How does a small protein hold a surface that is greasy in one spot and acidic in the next? The target here, a DUF5063 domain-containing protein from Gammaproteobacteria, poses that problem. Its binding site sets aromatic side chains among many aspartates and glutamates. Rings invite packing, while carboxylates want water, hydrogen bonds or a positive partner, and a binder has to satisfy both at once.

Every structure and every verdict on binding below comes from computer prediction, not from measurement.

Target sequence: MNIEQSVKRFLDFCLHEKSESYDLGELIHELDLLVVSTYQSKFEYDDNDYPEPPNKDYAALRELVSKRFPELGFYQTVDPVISDEKESKVLTGDAVDDLVDIIGDLQDIKWYLENTTINNAKWYFEFSYRSHWGFHLRELQLFLHRQWW

Starting binder, a 92-residue minibinder: GPVFVPVKVEGLPDEELEIQVIRFPNGIARIRLLLTIENASGREDAFTIFVFDVPESEVSRTPESYRRVARAHLDENPKLLARALRFANRHR

In the starting model, the binder's helix 2 lies along the target's aromatic residues Tyr45, Trp123, Tyr124 and Phe127, and also reaches the acidic Glu52 and Asp108. Strand 4 sits by the target's Ser131 and His132, and the binder's N-terminal stretch lies near Val81 to Lys86. Each design changes two residues at once, so its result belongs to the pair unless another design separates them.

## Positions 4 and 83

What if p.Phe4Trp on strand 1 is combined with p.Arg83Tyr on helix 2? The pair is predicted to be harmless, and the starting binder stays the best design so far. Phe4 packs against the target's Lys86, whereas Trp4 only grazes Ser83. Arg83 packs on the target's Tyr45, Trp123 and Tyr124, and its side chain hydrogen-bonds to Asn120 and to the backbone of Asp46. Tyr83 gives up those two bonds, but packs on Tyr45, Trp123 and Phe127 and hydrogen-bonds to Trp123. Probably a ring is at home among the target's rings.

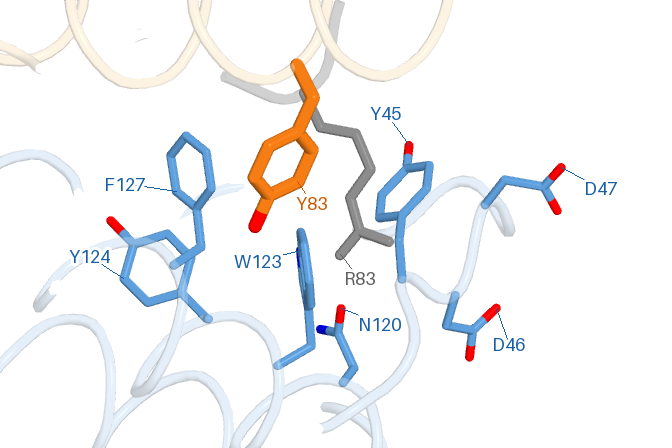
p.Arg83Tyr beside the target's Tyr45, Trp123 and Phe127, with the old side chain in gray, the new one in orange and the target's residues in blue. Here and below, any dashes link polar atoms that lie close in one sampled model; a bond that most other predictions lack is treated as absent in the text.

## Positions 45 and 90

Can strand 4 take p.Asp45Tyr while helix 2 takes p.Arg90Glu? This design ranks far worse by the model, and the start is kept. Asp45 hydrogen-bonds to the target's His132 and His136, though it also sits near Asp101, a like charge. Arg90 forms a salt bridge with the target's Asp108 and packs on Pro53. The model gives the new pair no reliable placement on the target, so its contacts can't be read. One plausible factor is that Glu90 would bring negative charge towards Asp108.

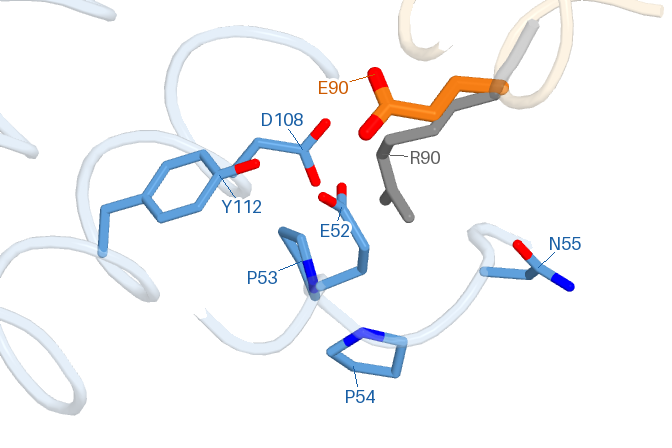
p.Arg90Glu laid onto the earlier design's pose, near the target's Glu52, Pro53 and Asp108.

## Positions 79 and 90

What about a gentler change at 90, p.Arg90Gln, together with p.Lys79Arg earlier on the same helix? The calculation strongly disfavors it, so the start remains the best design so far. Arg79 gains a salt bridge with the target's Asp47, and packs on Tyr45 and Asp47. Gln90 still packs on Pro53 and hydrogen-bonds to Tyr112, but the salt bridge with Asp108 is gone. Glutamine is polar yet uncharged, which may be too little beside an aspartate.

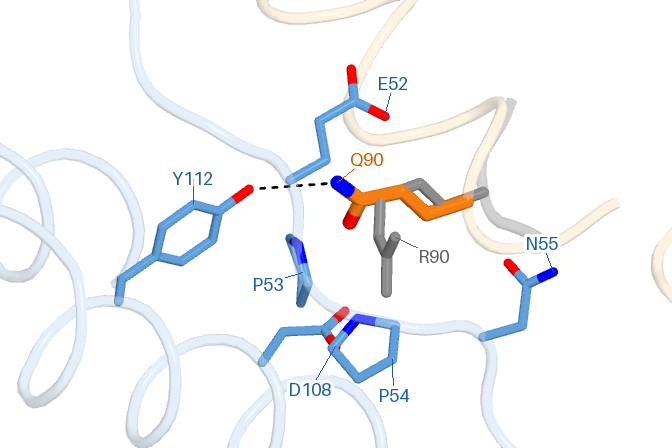
p.Arg90Gln near the target's Pro53, Asp108 and Tyr112.

## Positions 47 and 79

Does p.Lys79Arg fare differently beside p.Phe47His on strand 4? This pair, too, is expected to reduce affinity by a large margin, and the start is kept. Arg79 looks well placed: its backbone still hydrogen-bonds to the target's Tyr45, and its side chain forms salt bridges with Asp47 and Asp49. His47 packs on the target's His132, just as Phe47 does. The contacts therefore don't explain the drop, though histidine is smaller and more polar than phenylalanine.

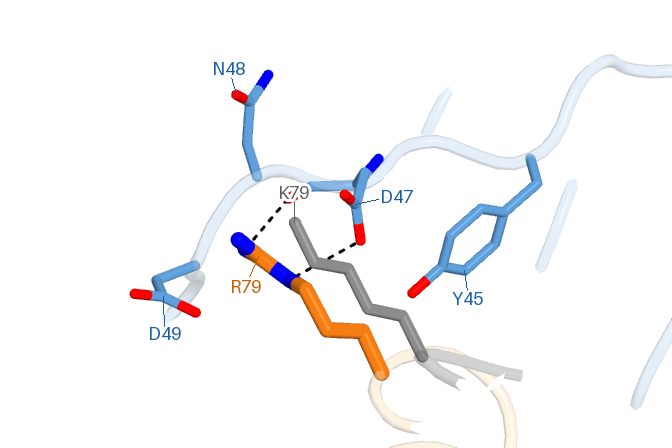
p.Lys79Arg near the target's Tyr45, Asp47 and Asp49.

## Positions 4 and 79

And if p.Lys79Arg comes with p.Phe4Val on strand 1? Now the calculation sees about no change, and the start still stands. Val4 packs on the target's Ser83 instead of Lys86. Arg79 loses its backbone hydrogen bond to Tyr45, but its side chain reaches the backbone of Asp47 and forms a salt bridge with Asp49. Since arginine at 79 is tolerated here, suspicion for the two previous results shifts towards p.Arg90Gln and p.Phe47His, though neither was tried alone.

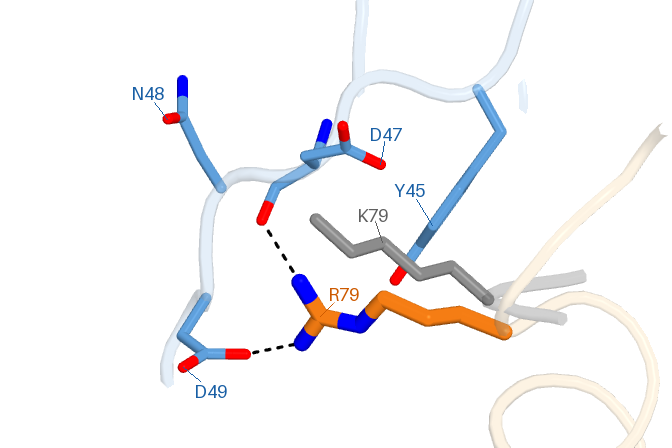
p.Lys79Arg near the target's Tyr45, Asp47 and Asp49, this time in the design that also carries p.Phe4Val.

## Positions 1 and 41

Would two new lysines, p.Gly1Lys at the N-terminus and p.Ser41Lys in a loop, suit so acidic a target? The design ranks worse, and the start is retained. On paper both gain: Lys1 forms a salt bridge with the target's Asp84, which Gly1 hardly contacts, and Lys41 adds one with Asp101 while still packing on Tyr58. The contacts give no reason for the lower rank. A new salt bridge in a model is evidently no guarantee of a better prediction.

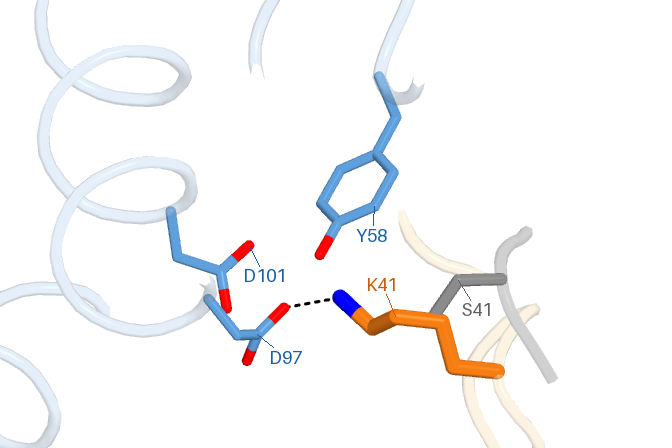
p.Ser41Lys near the target's Tyr58, Asp97 and Asp101.

## Positions 2 and 4

How much rests on the N-terminal stretch, if p.Pro2Ser and p.Phe4Glu change it together? The pair is predicted to be harmless, so the best design so far doesn't change. Pro2 packs on the target's Val81, Ile82 and Ser83, while Ser2 has only slight contact with Ile82 and Asp84. Glu4 has no lasting contact with the target at all. Losing this much at so little predicted cost suggests that these two side chains contribute little.

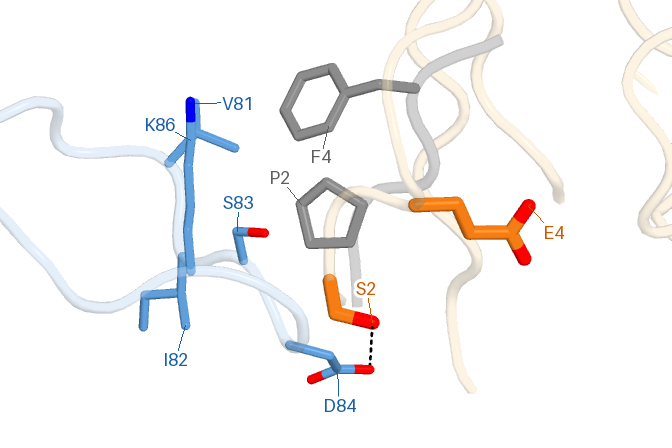
p.Pro2Ser and p.Phe4Glu near the target's Val81, Ile82 and Lys86.

## Positions 48 and 83

What if strand 4 takes p.Thr48Val and helix 2 takes p.Arg83Lys? This design is favored by the calculation and becomes the best design so far, so both mutations are carried forward. Position 48 holds the target's Ser131 through its backbone, and Val48 keeps those bonds. Lys83 repeats what Arg83 does: it packs on Tyr45, Trp123 and Tyr124, and hydrogen-bonds to Asn120 and the backbone of Asp46. The clearest gains lie elsewhere, where the binder's Arg23 and Arg61 now form salt bridges with the target's Asp84. Why these mutations should bring them isn't clear.

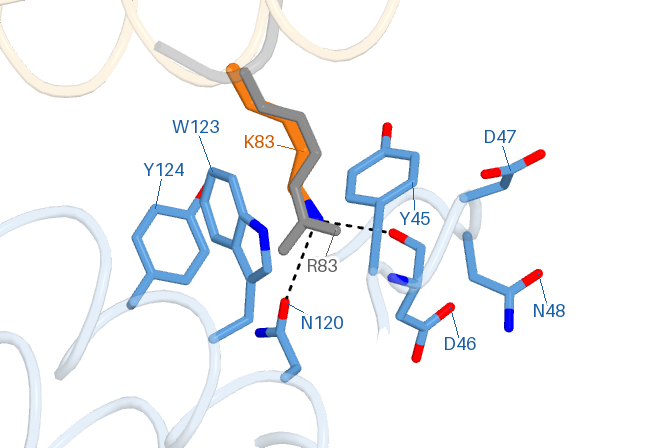
p.Arg83Lys near the target's Tyr45, Asp46, Asn120 and Trp123.

## Positions 45 and 48

Does strand 4 need Asp45, or will p.Asp45Ala with p.Val48Leu do? The model ranks the pair about level, and the best design so far stays. Ala45 loses the hydrogen bonds to the target's His132 and His136. Leu48 keeps the backbone bonds to Ser131. One possible reason for the small effect is that removing Asp45 also removes a negative charge close to the target's Asp101.

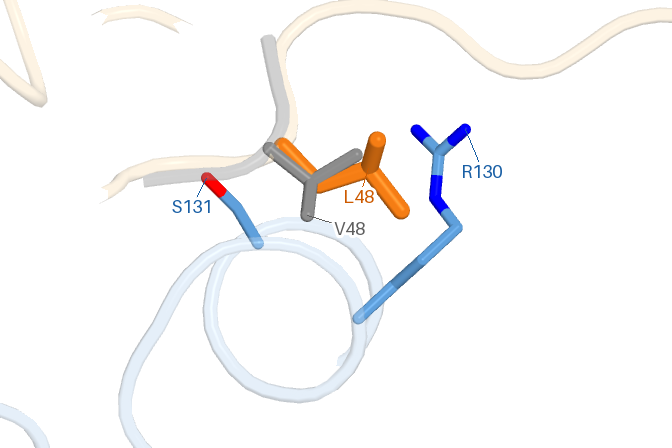
p.Val48Leu near the target's Arg130 and Ser131.

## Positions 21 and 48

Can strand 2 accept p.Val21Pro while position 48 becomes charged through p.Val48Lys? Again the prediction is roughly neutral, and nothing is carried forward. The backbone of Val21 hydrogen-bonds to the backbone of the target's Asp84; Pro21 loses that bond and only brushes Ser83 and Asp84. Lys48 keeps the backbone bonds to Ser131, as valine and leucine do. Position 48 seems to work mainly through its backbone, which would explain why its side chain can vary.

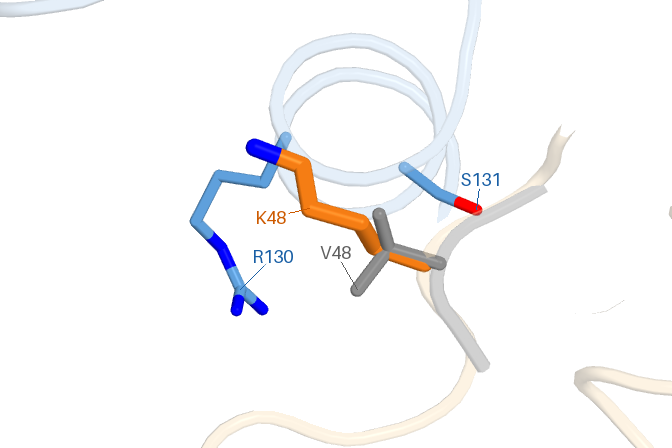
p.Val48Lys near the target's Arg130 and Ser131.

## Positions 83 and 87

What happens when p.Lys83Arg restores the original arginine and p.Phe87Ile trims a ring one turn further along helix 2? The change is predicted to be harmless, and the best design so far holds its place. Arg83 still packs on the target's Tyr45 and Trp123 and hydrogen-bonds to Asn120. Phe87 packs on Asp105, Tyr124, Phe127 and Ser128, while Ile87 stays on Trp123, Tyr124 and Phe127. Each mutation keeps the character of its position, one positive and one hydrophobic, which may be why so little changes.

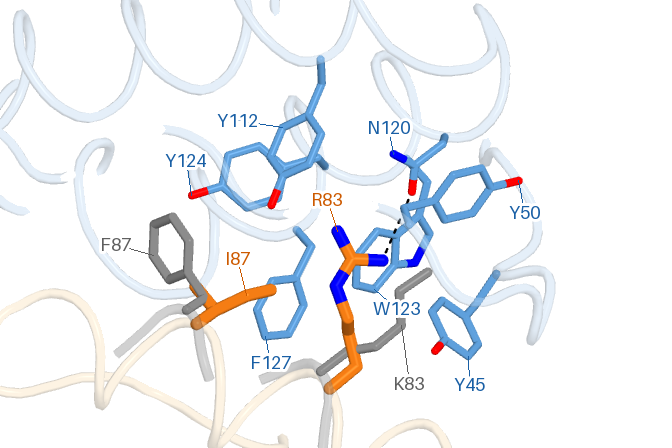
p.Lys83Arg and p.Phe87Ile near the target's Tyr45, Trp123, Tyr124 and Phe127.

## Positions 66 and 84

Would lysines help at p.Tyr66Lys on helix 1 and p.Ala84Lys on helix 2? This pair is expected to enhance affinity, and the design carrying both becomes the best so far. Tyr66 hydrogen-bonds to the target's Asp84 and Glu85; Lys66 forms salt bridges with both. Ala84 packs on Phe127 alone, and Lys84 extends the packing to Trp123. A positive charge facing two acids is a likely contributor, but no design tests the two lysines apart.

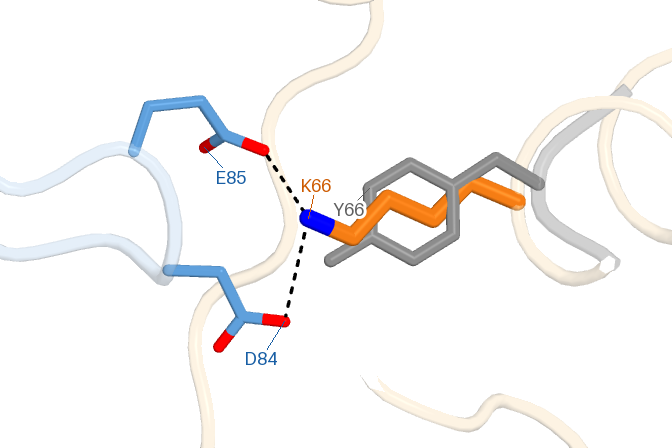
p.Tyr66Lys near the target's Asp84 and Glu85.

## Positions 43 and 80

Can p.Arg43Leu on strand 4 and p.Leu80Tyr on helix 2 be absorbed together? By the model, yes: the pair ranks about the same, and the best design so far is unchanged. Arg43 forms a salt bridge with the target's Asp94 and hydrogen-bonds to the backbone of Thr92. Leu43 loses both and only skims Tyr58 and Asp97. Tyr80 packs on Tyr45 and Trp123 exactly as Leu80 does, so a ring seems to fit there as well as an aliphatic chain.

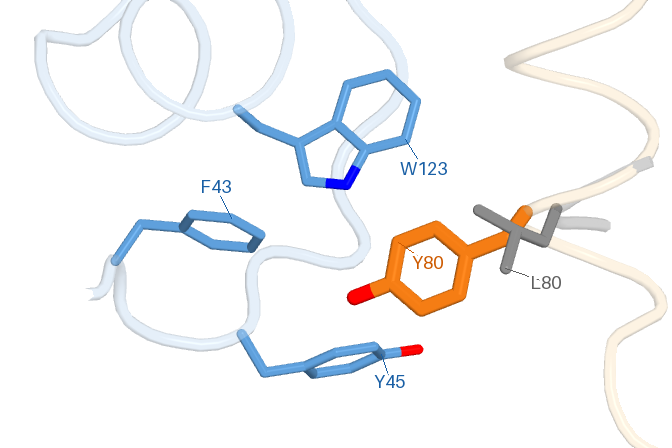
p.Leu80Tyr near the target's Tyr45 and Trp123.

## Positions 83 and 90

What if helix 2 gives up two positive charges, through p.Lys83Glu and p.Arg90Phe? The design is less likely to bind, by the model, and isn't kept. Glu83 still packs on the target's Tyr45 and Trp123 and hydrogen-bonds to Tyr124. Phe90 packs on Glu52 and Pro53, but can't replace Arg90's salt bridges with Glu52 and Asp108. Losing positive charge next to acidic residues is the likely problem.

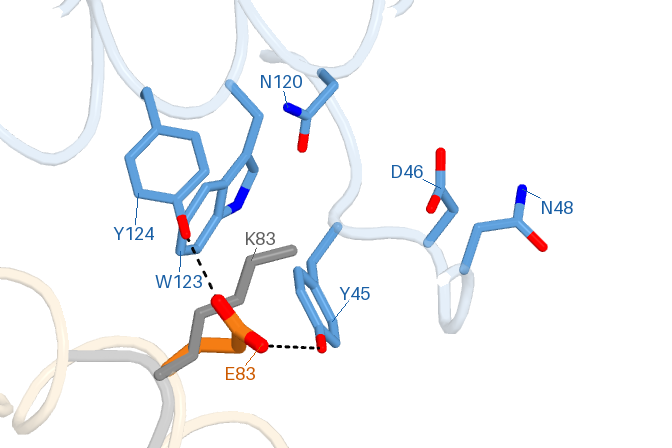
p.Lys83Glu near the target's Tyr45, Trp123 and Tyr124.

## Positions 47 and 90

Do smaller hydrophobic residues serve, with p.Phe47Ile on strand 4 and p.Arg90Val on helix 2? The pair is predicted to be harmful, so the best design so far remains. Ile47 packs on the target's His132, as Phe47 does. Val90 touches Glu52 and Pro53 but has no charge to offer Glu52 or Asp108, which may account for at least part of the drop.

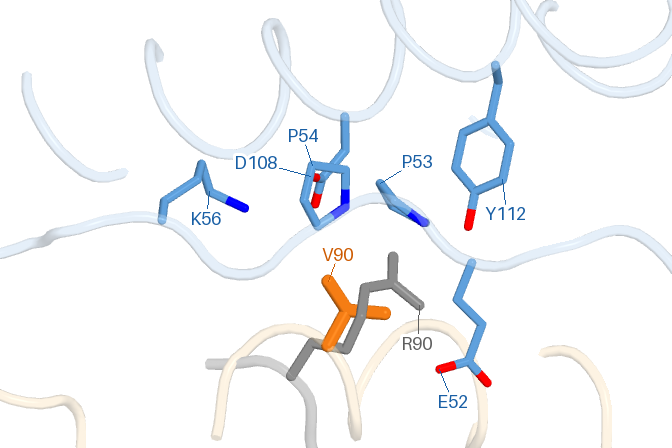
p.Arg90Val near the target's Glu52, Pro53 and Asp108.

## Positions 61 and 90

Could a tyrosine stand in at 90, with p.Arg90Tyr, while a loop takes p.Arg61Glu? The calculation disfavors this design, and it is set aside. Arg61 forms a salt bridge with the target's Asp84, which Glu61 scarcely meets. Tyr90 packs on Glu52 and Pro53, without the salt bridges to Glu52 and Asp108. Both mutations take positive charge away from acids, so either could be responsible.

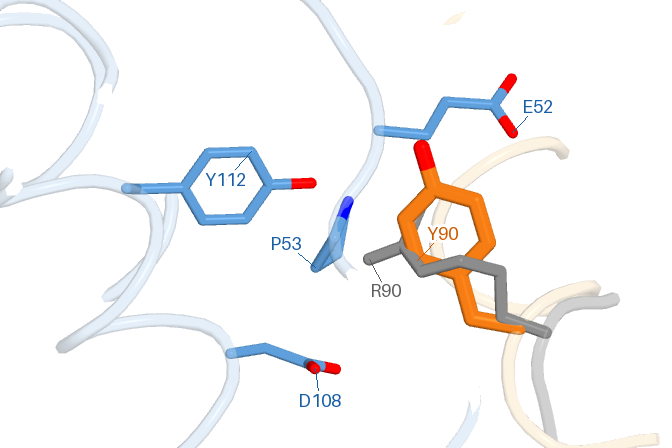
p.Arg90Tyr near the target's Glu52, Pro53 and Asp108.

## Positions 43 and 84

Is a ring better than a lysine at 84, if p.Lys84Phe is joined by p.Arg43Ser? The design ranks worse, and the best design so far stands. Phe84 packs on the target's Trp123 and Phe127, the same two residues as Lys84. Ser43 loses the contacts with Thr92 and Asp94, yet p.Arg43Leu lost them too without predicted harm. The contacts don't settle the cause.

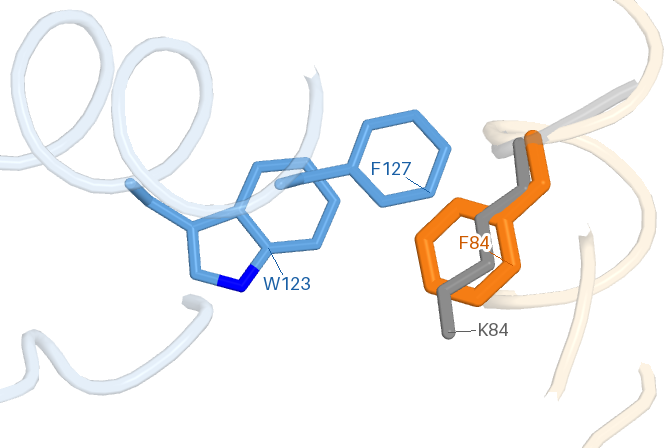
p.Lys84Phe near the target's Trp123 and Phe127.

## Where the design ends up

The best design overall carries four mutations: p.Thr48Val, p.Tyr66Lys, p.Arg83Lys and p.Ala84Lys. By the model it ranks far better than the start.

Final binder: GPVFVPVKVEGLPDEELEIQVIRFPNGIARIRLLLTIENASGREDAFVIFVFDVPESEVSRTPESKRRVARAHLDENPKLLAKKLRFANRHR

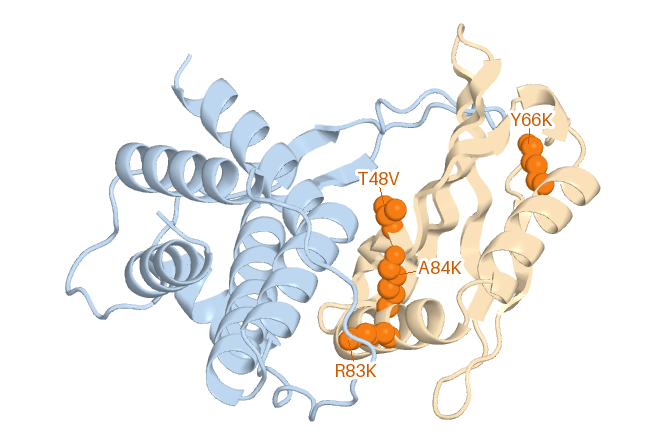
The whole final complex, with the target in pale blue, the binder in pale orange and the side chains that differ from the start as orange spheres.

## What this target wants from a binder

The predictions favor a helix that offers both grease and positive charge. Position 90 makes the most consistent case: glutamate, glutamine, phenylalanine, valine and tyrosine all came in pairs that ranked lower, so arginine, facing the target's Glu52 and Asp108, looks worth keeping. Position 83, among Tyr45, Trp123 and Tyr124, accepts lysine, arginine or tyrosine, while glutamate appeared only in a disfavored pair. Positions 80 and 87 call for hydrophobic side chains: leucine or tyrosine at the first, phenylalanine or isoleucine at the second.

Around the target's Asp84 and Glu85, the predictions favor positive charge, with Lys66 and Arg61 in the final design. Lys84 arrived in the same favorable pair as Lys66, so its own share is unknown.

On strand 4, Phe47 is best left alone, since histidine and isoleucine both came in lower-ranked pairs. Position 48 needs its backbone bonds to Ser131 more than any particular side chain. Positions 2 and 4 matter little to the prediction.

What to avoid is negative charge facing the target's acids, and the loss of arginine at 90. Extra lysines aren't a cure-all either: those at positions 1 and 41 made salt bridges, and their design still ranked worse.